Q: A glutamate on one of the target's helices sits against the nanobody's CDR2 loop. The target is a YbbR-like domain-containing protein from Thermocrinis: MLRKLFLEDLHYKALALIIGFLFWFAVNFGTKSVISIEKELEIRNTEQKYTYKLSRKKVRMKIAFIERLVSTDMIDRVKPFVDVRGLPAGKHTLKVQVSNPYKLLISLEKLAPEEVEVYVVETPQRGE

The starting nanobody is: QVQLQESGGGLVQAGGSLRLSCAKSGRTSSTNIMGWFRQAPGKEREFVAAILPSGGITNYADSVKGRFTILRDKGMNTAYLQMNSLEPEDTAVYYCAADVIYSTTGYEAEFWGQGTQVTVSS

Co-folded model of the target and the binder:
């Protein structure tokens, strides 16, 4: 009797588990949120003999993610920067790059501005 | 164009509660951050609370943590601010904000409501 009832219900129990999993999956992974963040532009690979000035200090980014999978700390680690390695004194137009340690979870949808001007100026020598 | 309509402001005794509502309407159903700001007489406008599009992440100013709760009806583009344990220092004009921008130096917003007065008496 008990075994027979279990076996007769097995299809419904399996179906219920599948439906429950699909519902859970849809609720947890079904929608991405898009937000705008604004961060100060980092200057990377500076040299001590130069002072660097930016035409724009702040960059806006649109990022997409599933809110359930992402924390505020993870969002804070997505950072815009420019690479000034090897640049001589003068005015340069550089492409804004984004450091994102969570590329599988957080995607970059939009970046503004995409380019900035960097002014490289020799640091004044310490005089006597 | 995005339009914001606040409601629920008024006069309340200290220790009391109010719930503010904000309905967002307009051309596109942008799914950006919604939030609340306030401006007390003689002070600058300050951030109160923000909620992300699906309601899974919220942020609060330190002065209101544990007393205020921001909620969002994801299907209706409506945000709520439940204000409990109100103090006279909470007296301000409360502004609903849409397309709030998360920043390390503070929160900024693209669209603002006209504001609703909240007055907390001793």
């Amino acid at each position: 009797m008990l075994r027979k009832l279990f076996l007769e219900d097995l299809h419904y129990k399996a179906l219920a588990l599948i439906i429950g999993f699909l519902f859970w999956f849809a609720v947890n992974f079904g929608t991405k949120s898009v937000i705008s963040i604004e961060k100060e532009l980092e200057i990377r690979n500076t040299e001590q003999k130069y002072t660097y000035k930016l035409s724009r200090k702040k960059v806006r980014m649109k990022i997409a993610f599933i809110e359930r999978l992402v924390s505020t700390d993870m969002i804070d680690r997505v950072k815009p920067f420019v690479d000034v390695r090897g640049l001589p004194a003068g005015k340069h137009t550089l492409k804004v790059q984004v450091s994102n340690p969570y590329k599988l979870l957080i995607s970059l949808e939009k970046l503004a501005p995409e380019e900035v001007e960097v002014y490289v100026v020799e640091t004044p020598q310490r005089g006597e | 164009q995005v339009q914001l309509q606040e409601s629920g402001g008024g006069l309340v005794q200290a220790g009391g509660s109010l719930r503010l509502s904000c309905a967002k309407s307009g051309r596109t159903s942008s799914t950006n951050i919604m939030g609340w700001f306030r401006q007390a007489p003689g002070k600058e406008r300050e951030f109160v609370a923000a909620i992300l599009p699906s309601g899974g992440i919220t942020n609060y100013a330190d002065s209101v943590k544990g007393r205020f709760t921001i909620l969002r009806d994801k299907g209706m583009n409506t945000a709520y601010l439940q204000m409990n344990s109100l103090e006279p220092e909470d007296t301000a004009v409360y502004y609903c904000a849409a397309d709030v921008i998360y920043s390390t130096t503070g929160y900024e917003a693209e669209f603002w409501g006209q504001g609703t007065q909240v007055t907390v008496s001793s």

How is it held?

A: Numbering each chain sequentially, that glutamate is target E67, hydrogen-bonded by CDR2. CDR3 pairs its backbone with target strand residues S36 and E38. All structures and binding effects here are computed, not measured. The parent is the best design so far.

Q: Is weaker binding predicted from N to M at position 32, S to D at 54, G to V at 55 and Y to F at 102?

A: Yes, it is predicted to be far weaker, with no reliable pose. Binder S54 and Y102 hydrogen-bond to target E67 and D76, respectively. Aspartate may repel E67 and phenylalanine lacks the hydroxyl, but no change is isolated.

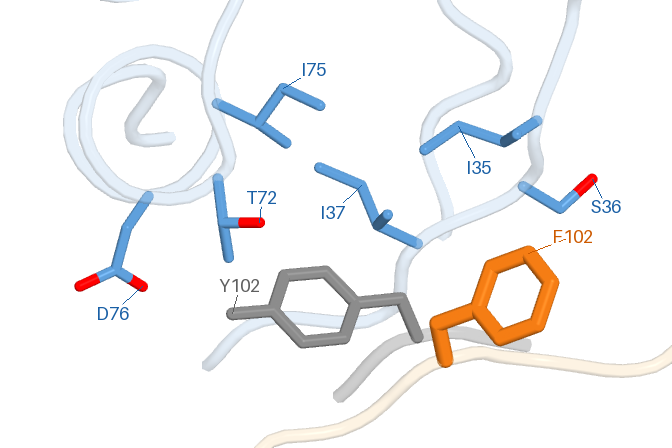
Y to F at position 102 near target I37 and D76, with the old side chain gray, the new orange and the target blue. Each close-up shows one of several predicted models, with close polar atoms joined by dashes; the text follows the consensus of the predictions, so the two can differ.

Q: How do I to K at position 57 and Y to F at 102 alter recognition?

A: Predicted recognition worsens sharply, and docking becomes uncertain. Binder I57 only grazes the target around E67. Losing the hydroxyl that meets target D76 is again a suspect, though lysine could be responsible.

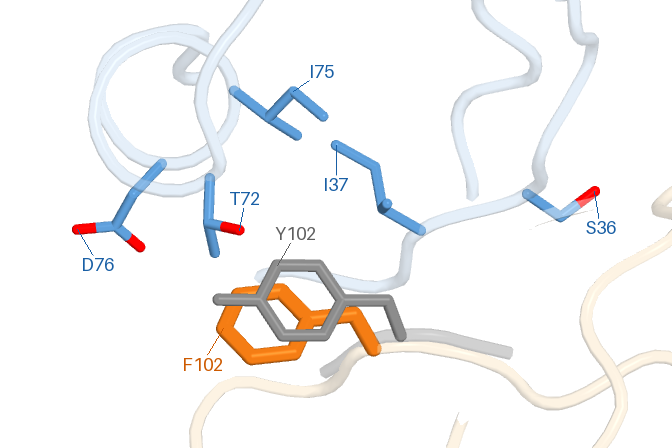
Y to F at position 102, beside target T72, I75 and D76.

Q: Does I to F at position 33 reduce binding?

A: Yes, greatly, in the prediction. This CDR1 isoleucine rests on target I35. The candidate has no dependable pose, perhaps because a ring is too bulky there.

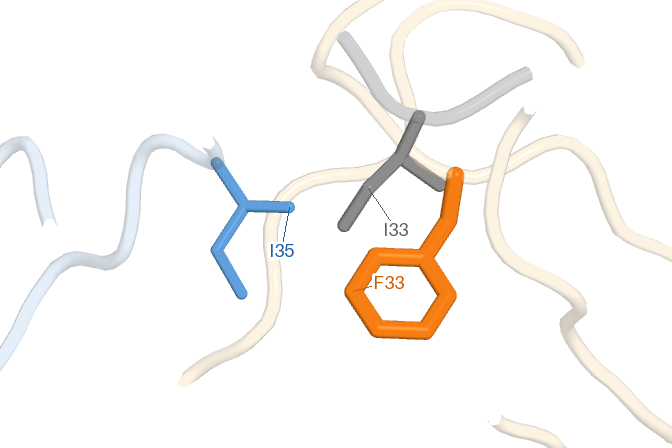
I to F at position 33, with target I35.

Q: Say we engineered N to I at position 32. Gain, loss or no real change?

A: A predicted loss, with no settled pose. Binder N32 only brushes target V34 and I35, so contacts do not explain it.

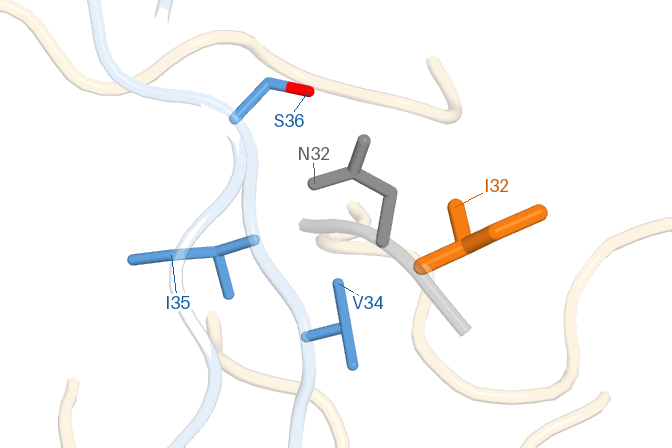
N to I at position 32, near target V34 and I35.

Q: Is weaker binding expected with L to H at position 52 and E to N at 108?

A: Yes, it is modelled as much weaker, and the placement is unreliable. Binder L52 lies against target I35, F65 and E67, while binder E108 pairs with target R60. A more polar residue on that largely greasy patch, or the removed charge, could be the cause.

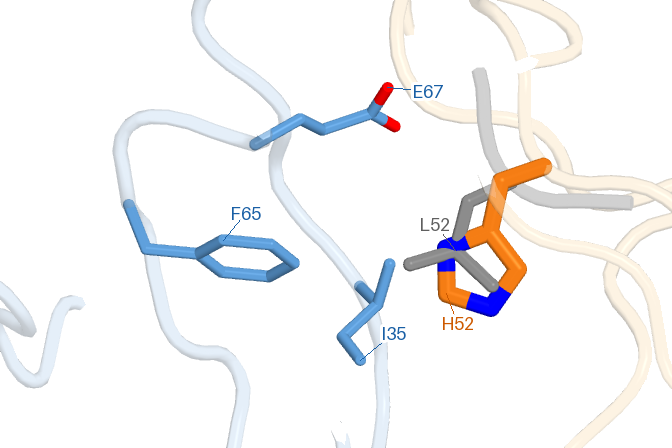
L to H at position 52, with target I35, F65 and E67.

Q: How does I to F at position 57 affect recognition?

A: It is modelled as far worse, without a clear pose. The isoleucine's light contacts with target F65, E67, V70 and T72 explain little, though a rigid ring might crowd CDR2.

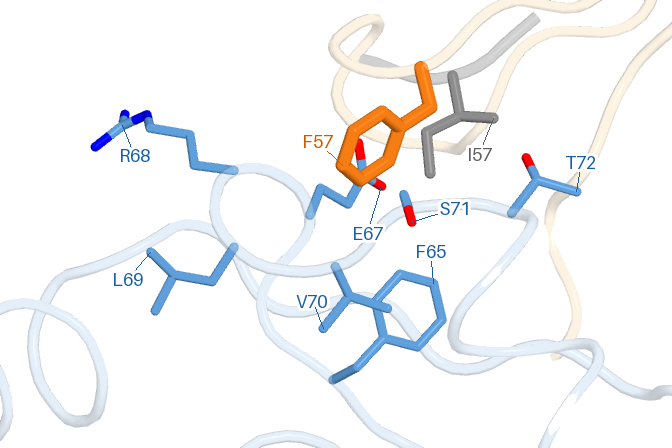
I to F at position 57, near target F65, E67 and T72.

Q: Does T to I at position 31 reduce binding?

A: Yes, a drop is predicted, and the pose becomes doubtful. Binder T31 hardly meets target V34, leaving the cause unclear.

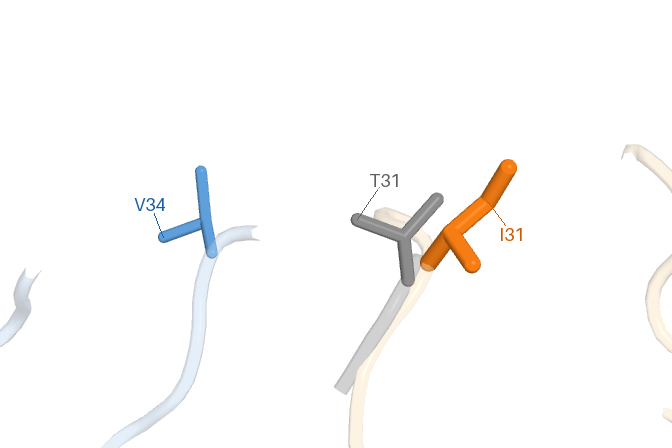
T to I at position 31, with target V34.

Q: Say we put in Y to R at position 102. Gain, loss or neither?

A: A predicted gain, making this the parent. Arginine keeps the backbone bonds to target S36 and E38 and replaces the hydrogen bond to D76 with a salt bridge. That charge pairing seems to outweigh lost packing on T72 and I75, and contacts shed by binder I101 and S103.

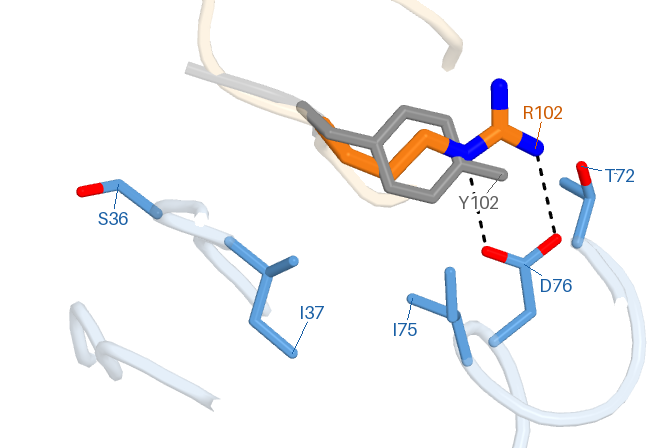
Y to R at position 102, beside target S36, I37 and D76.

Q: Is weaker binding predicted for S to Y at position 54, I to L at 57, I to Y at 101 and R to Y at 102?

A: Yes, it is computed to be far weaker, with no trustworthy pose. The salt bridge to target D76 goes, but the starting design docks with tyrosine there. That suggests additional harm from the changes facing target E67, or from a ring where binder I101 meets the strand.

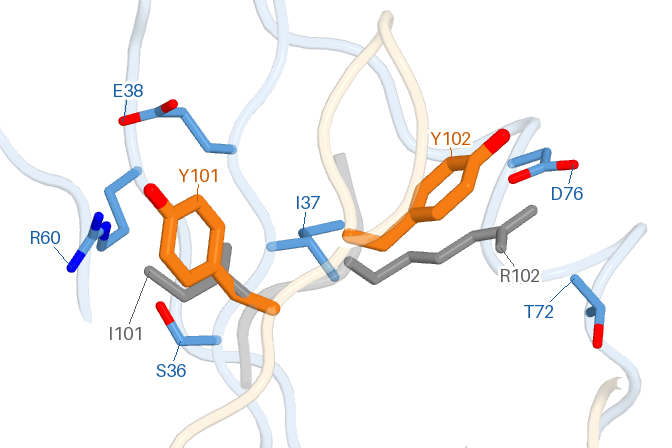
R to Y at position 102 and I to Y at 101, near target I37, E38 and D76.

Q: What do P to R at position 53 and G to S at 56 do to recognition?

A: Predicted recognition falls steeply, and no pose is convincing. Binder P53 sits on target S33 and I35, and G56 bonds to target E67 through its backbone. Either change might distort CDR2.

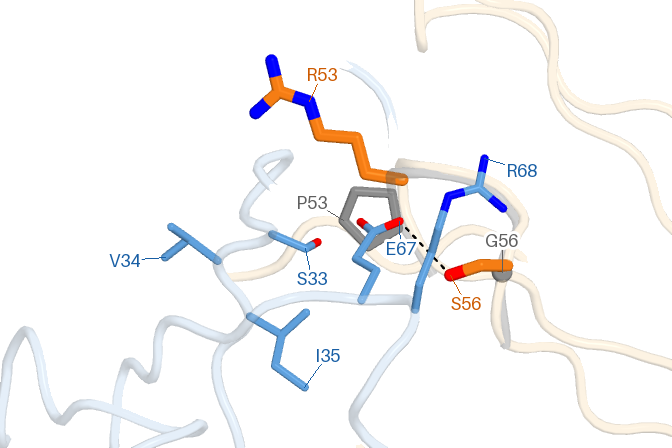
P to R at position 53 and G to S at 56, near target S33, I35 and E67.

Q: Do P to Y at position 53 and G to A at 56 reduce binding?

A: Yes, heavily, by prediction, again without a firm pose. The same contacts are at stake, and the two effects cannot be separated.

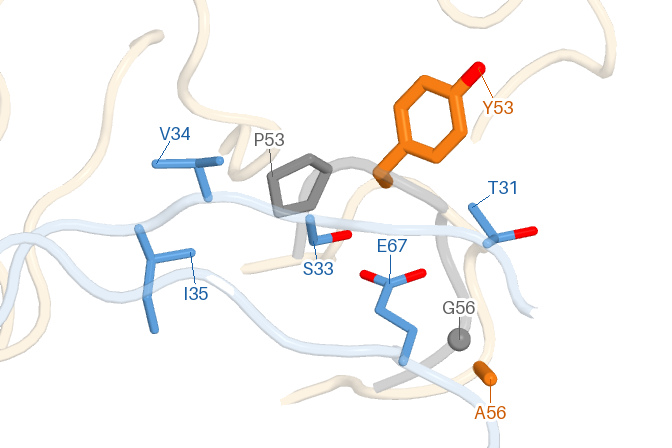
P to Y at position 53 and G to A at 56, near target S33, I35 and E67.

Q: Say we made only P to R at position 53. Which way does binding go?

A: A large predicted loss, with docking unresolved. This change suffices without touching position 56. Proline's compact ring probably both fits against target S33 and I35 and shapes the loop.

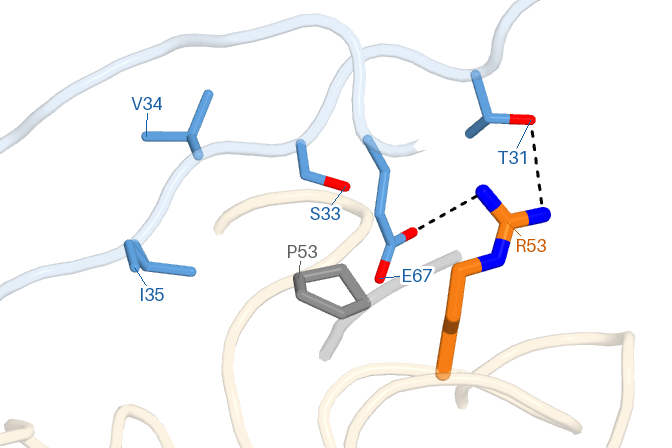
P to R at position 53, with target S33 and I35.

Q: Would one anticipate poorer predicted binding from I to N at position 33, S to G at 54, I to Y at 57 and E to D at 108?

A: Yes, it is modelled as far poorer, with no credible placement. The candidate removes a nonpolar partner for target I35 and a hydroxyl for E67, and adds a ring at 57. Any of the changes could contribute.

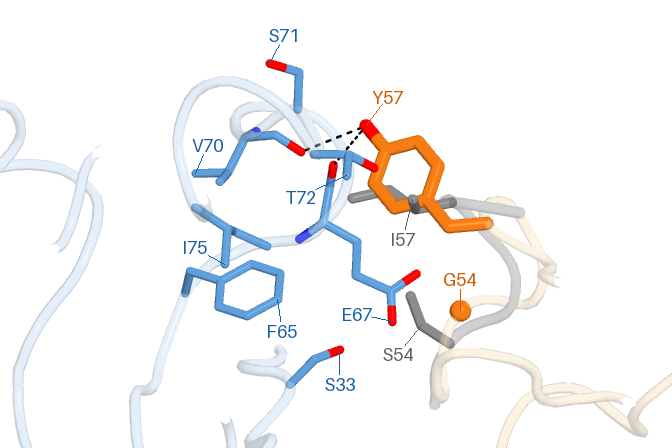
I to Y at position 57 and S to G at 54, near target F65 and E67.

Q: How does T to E at position 31 alter recognition?

A: Predicted recognition is about the same, so the parent stays. Glutamate, like threonine, just skims target V34. Given the isoleucine result, this position may prefer polar residues.

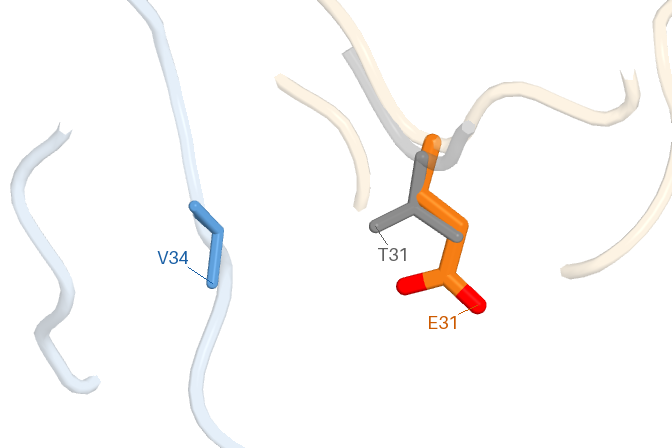
T to E at position 31, with target V34.

Q: Is binding reduced by T to E at position 31, G to S at 56, N to V at 59 and S to K at 103?

A: No, it is predicted to increase, and all four carry forward. Binder K103 gains a salt bridge to target E38, despite nearby target K58. Binder S56 keeps the backbone bond to target E67 and adds packing, while V59 gives up a hydrogen bond to target T72. Glutamate at 31 is neutral alone, so the gain probably lies among the others.

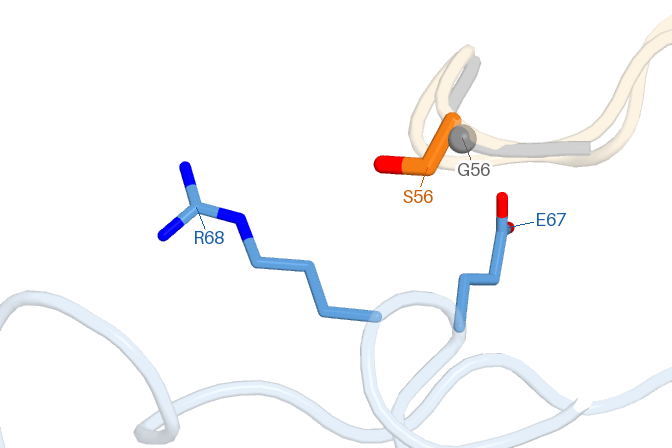
G to S at position 56, beside target E67 and R68.

Q: Say we engineered L to Y at position 52 and E to K at 110. Gain, loss or no real change?

A: A computed gain, giving a new parent. Tyrosine still covers target I35 and F65 but leaves E67, and lysine abandons the salt bridge to target R60. The ring may suit that nonpolar patch, but the contacts show no obvious gain and neither change is isolated.

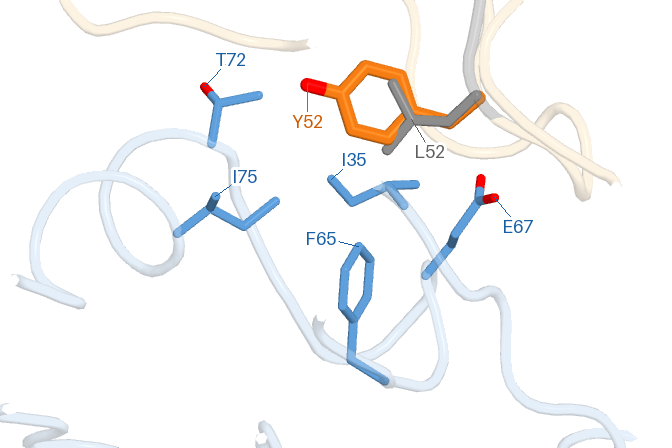
L to Y at position 52, with target I35, F65 and E67.

Q: Is weaker binding expected from I to V at position 33 and I to M at 57?

A: Yes, it is predicted to be much weaker. Valine still meets target I35, and methionine reaches further, onto V70, S71, T72 and I75. Yet binder R102 loses its backbone bond to target S36, and I101 its packing there. The extra contact may come at the cost of strand pairing.

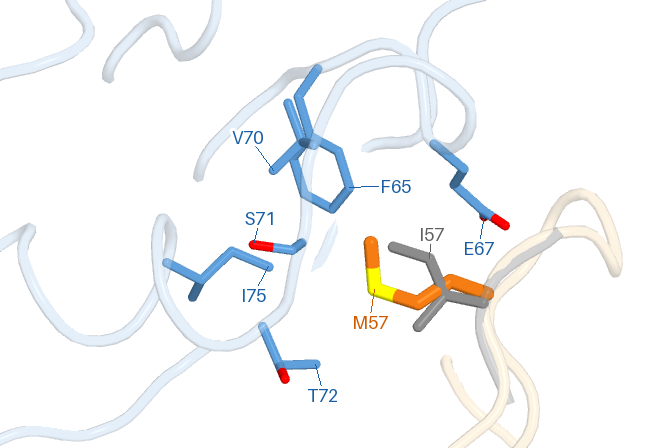
I to M at position 57, near target V70, T72 and I75.

Q: How do S to I at position 56 and K to R at 103 alter recognition?

A: Predicted recognition is essentially unchanged, so neither is kept. Isoleucine retains the backbone bond to target E67 and also touches R68, while arginine loses the salt bridge to target E38. These effects may cancel.

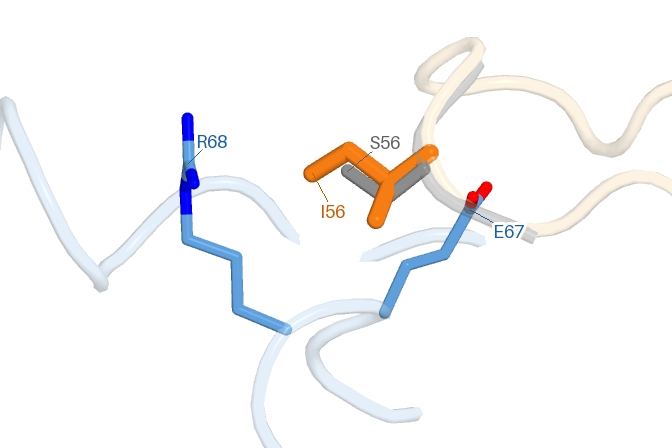
S to I at position 56, beside target E67 and R68.

Q: Which design comes out best?

A: The current parent, with E31, Y52, S56, V59, R102, K103 and K110, has a confidently modelled interface and is predicted to bind far better than the start: QVQLQESGGGLVQAGGSLRLSCAKSGRTSSENIMGWFRQAPGKEREFVAAIYPSGSITVYADSVKGRFTILRDKGMNTAYLQMNSLEPEDTAVYYCAADVIRKTTGYEAKFWGQGTQVTVSS

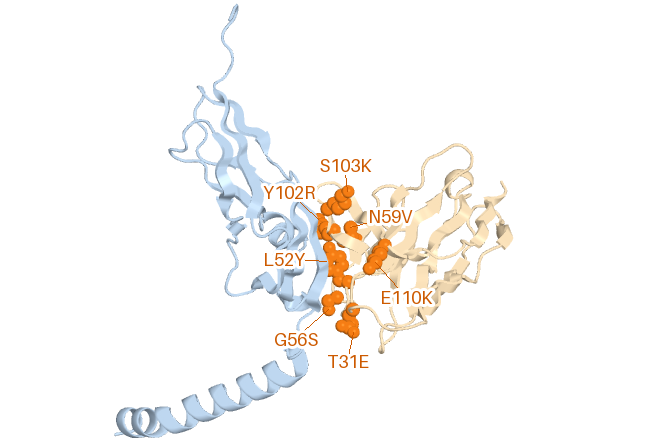
The final complex, with the target pale blue, the binder pale orange and side chains differing from the start as orange spheres.

Q: What does this target want from a binder?

A: The predictions favor CDR3 backbone pairing with target S36 and E38, supported by binder I101. They favor arginine at 102 for target D76 and, less certainly, lysine at 103 for target E38. Binder I33, P53 and Y52 cover target I35, with the tyrosine also on F65. Target E67 takes hydrogen bonds from binder S54 and the backbone at 56 and 57. A salt bridge to target R60 appears dispensable.

Avoid phenylalanine at binder position 33 or 57, arginine at 53, and isoleucine at 31 or 32. Every candidate replacing I33, P53, S54 or I57 fares far worse in prediction, though often with other changes present, so these are safest kept.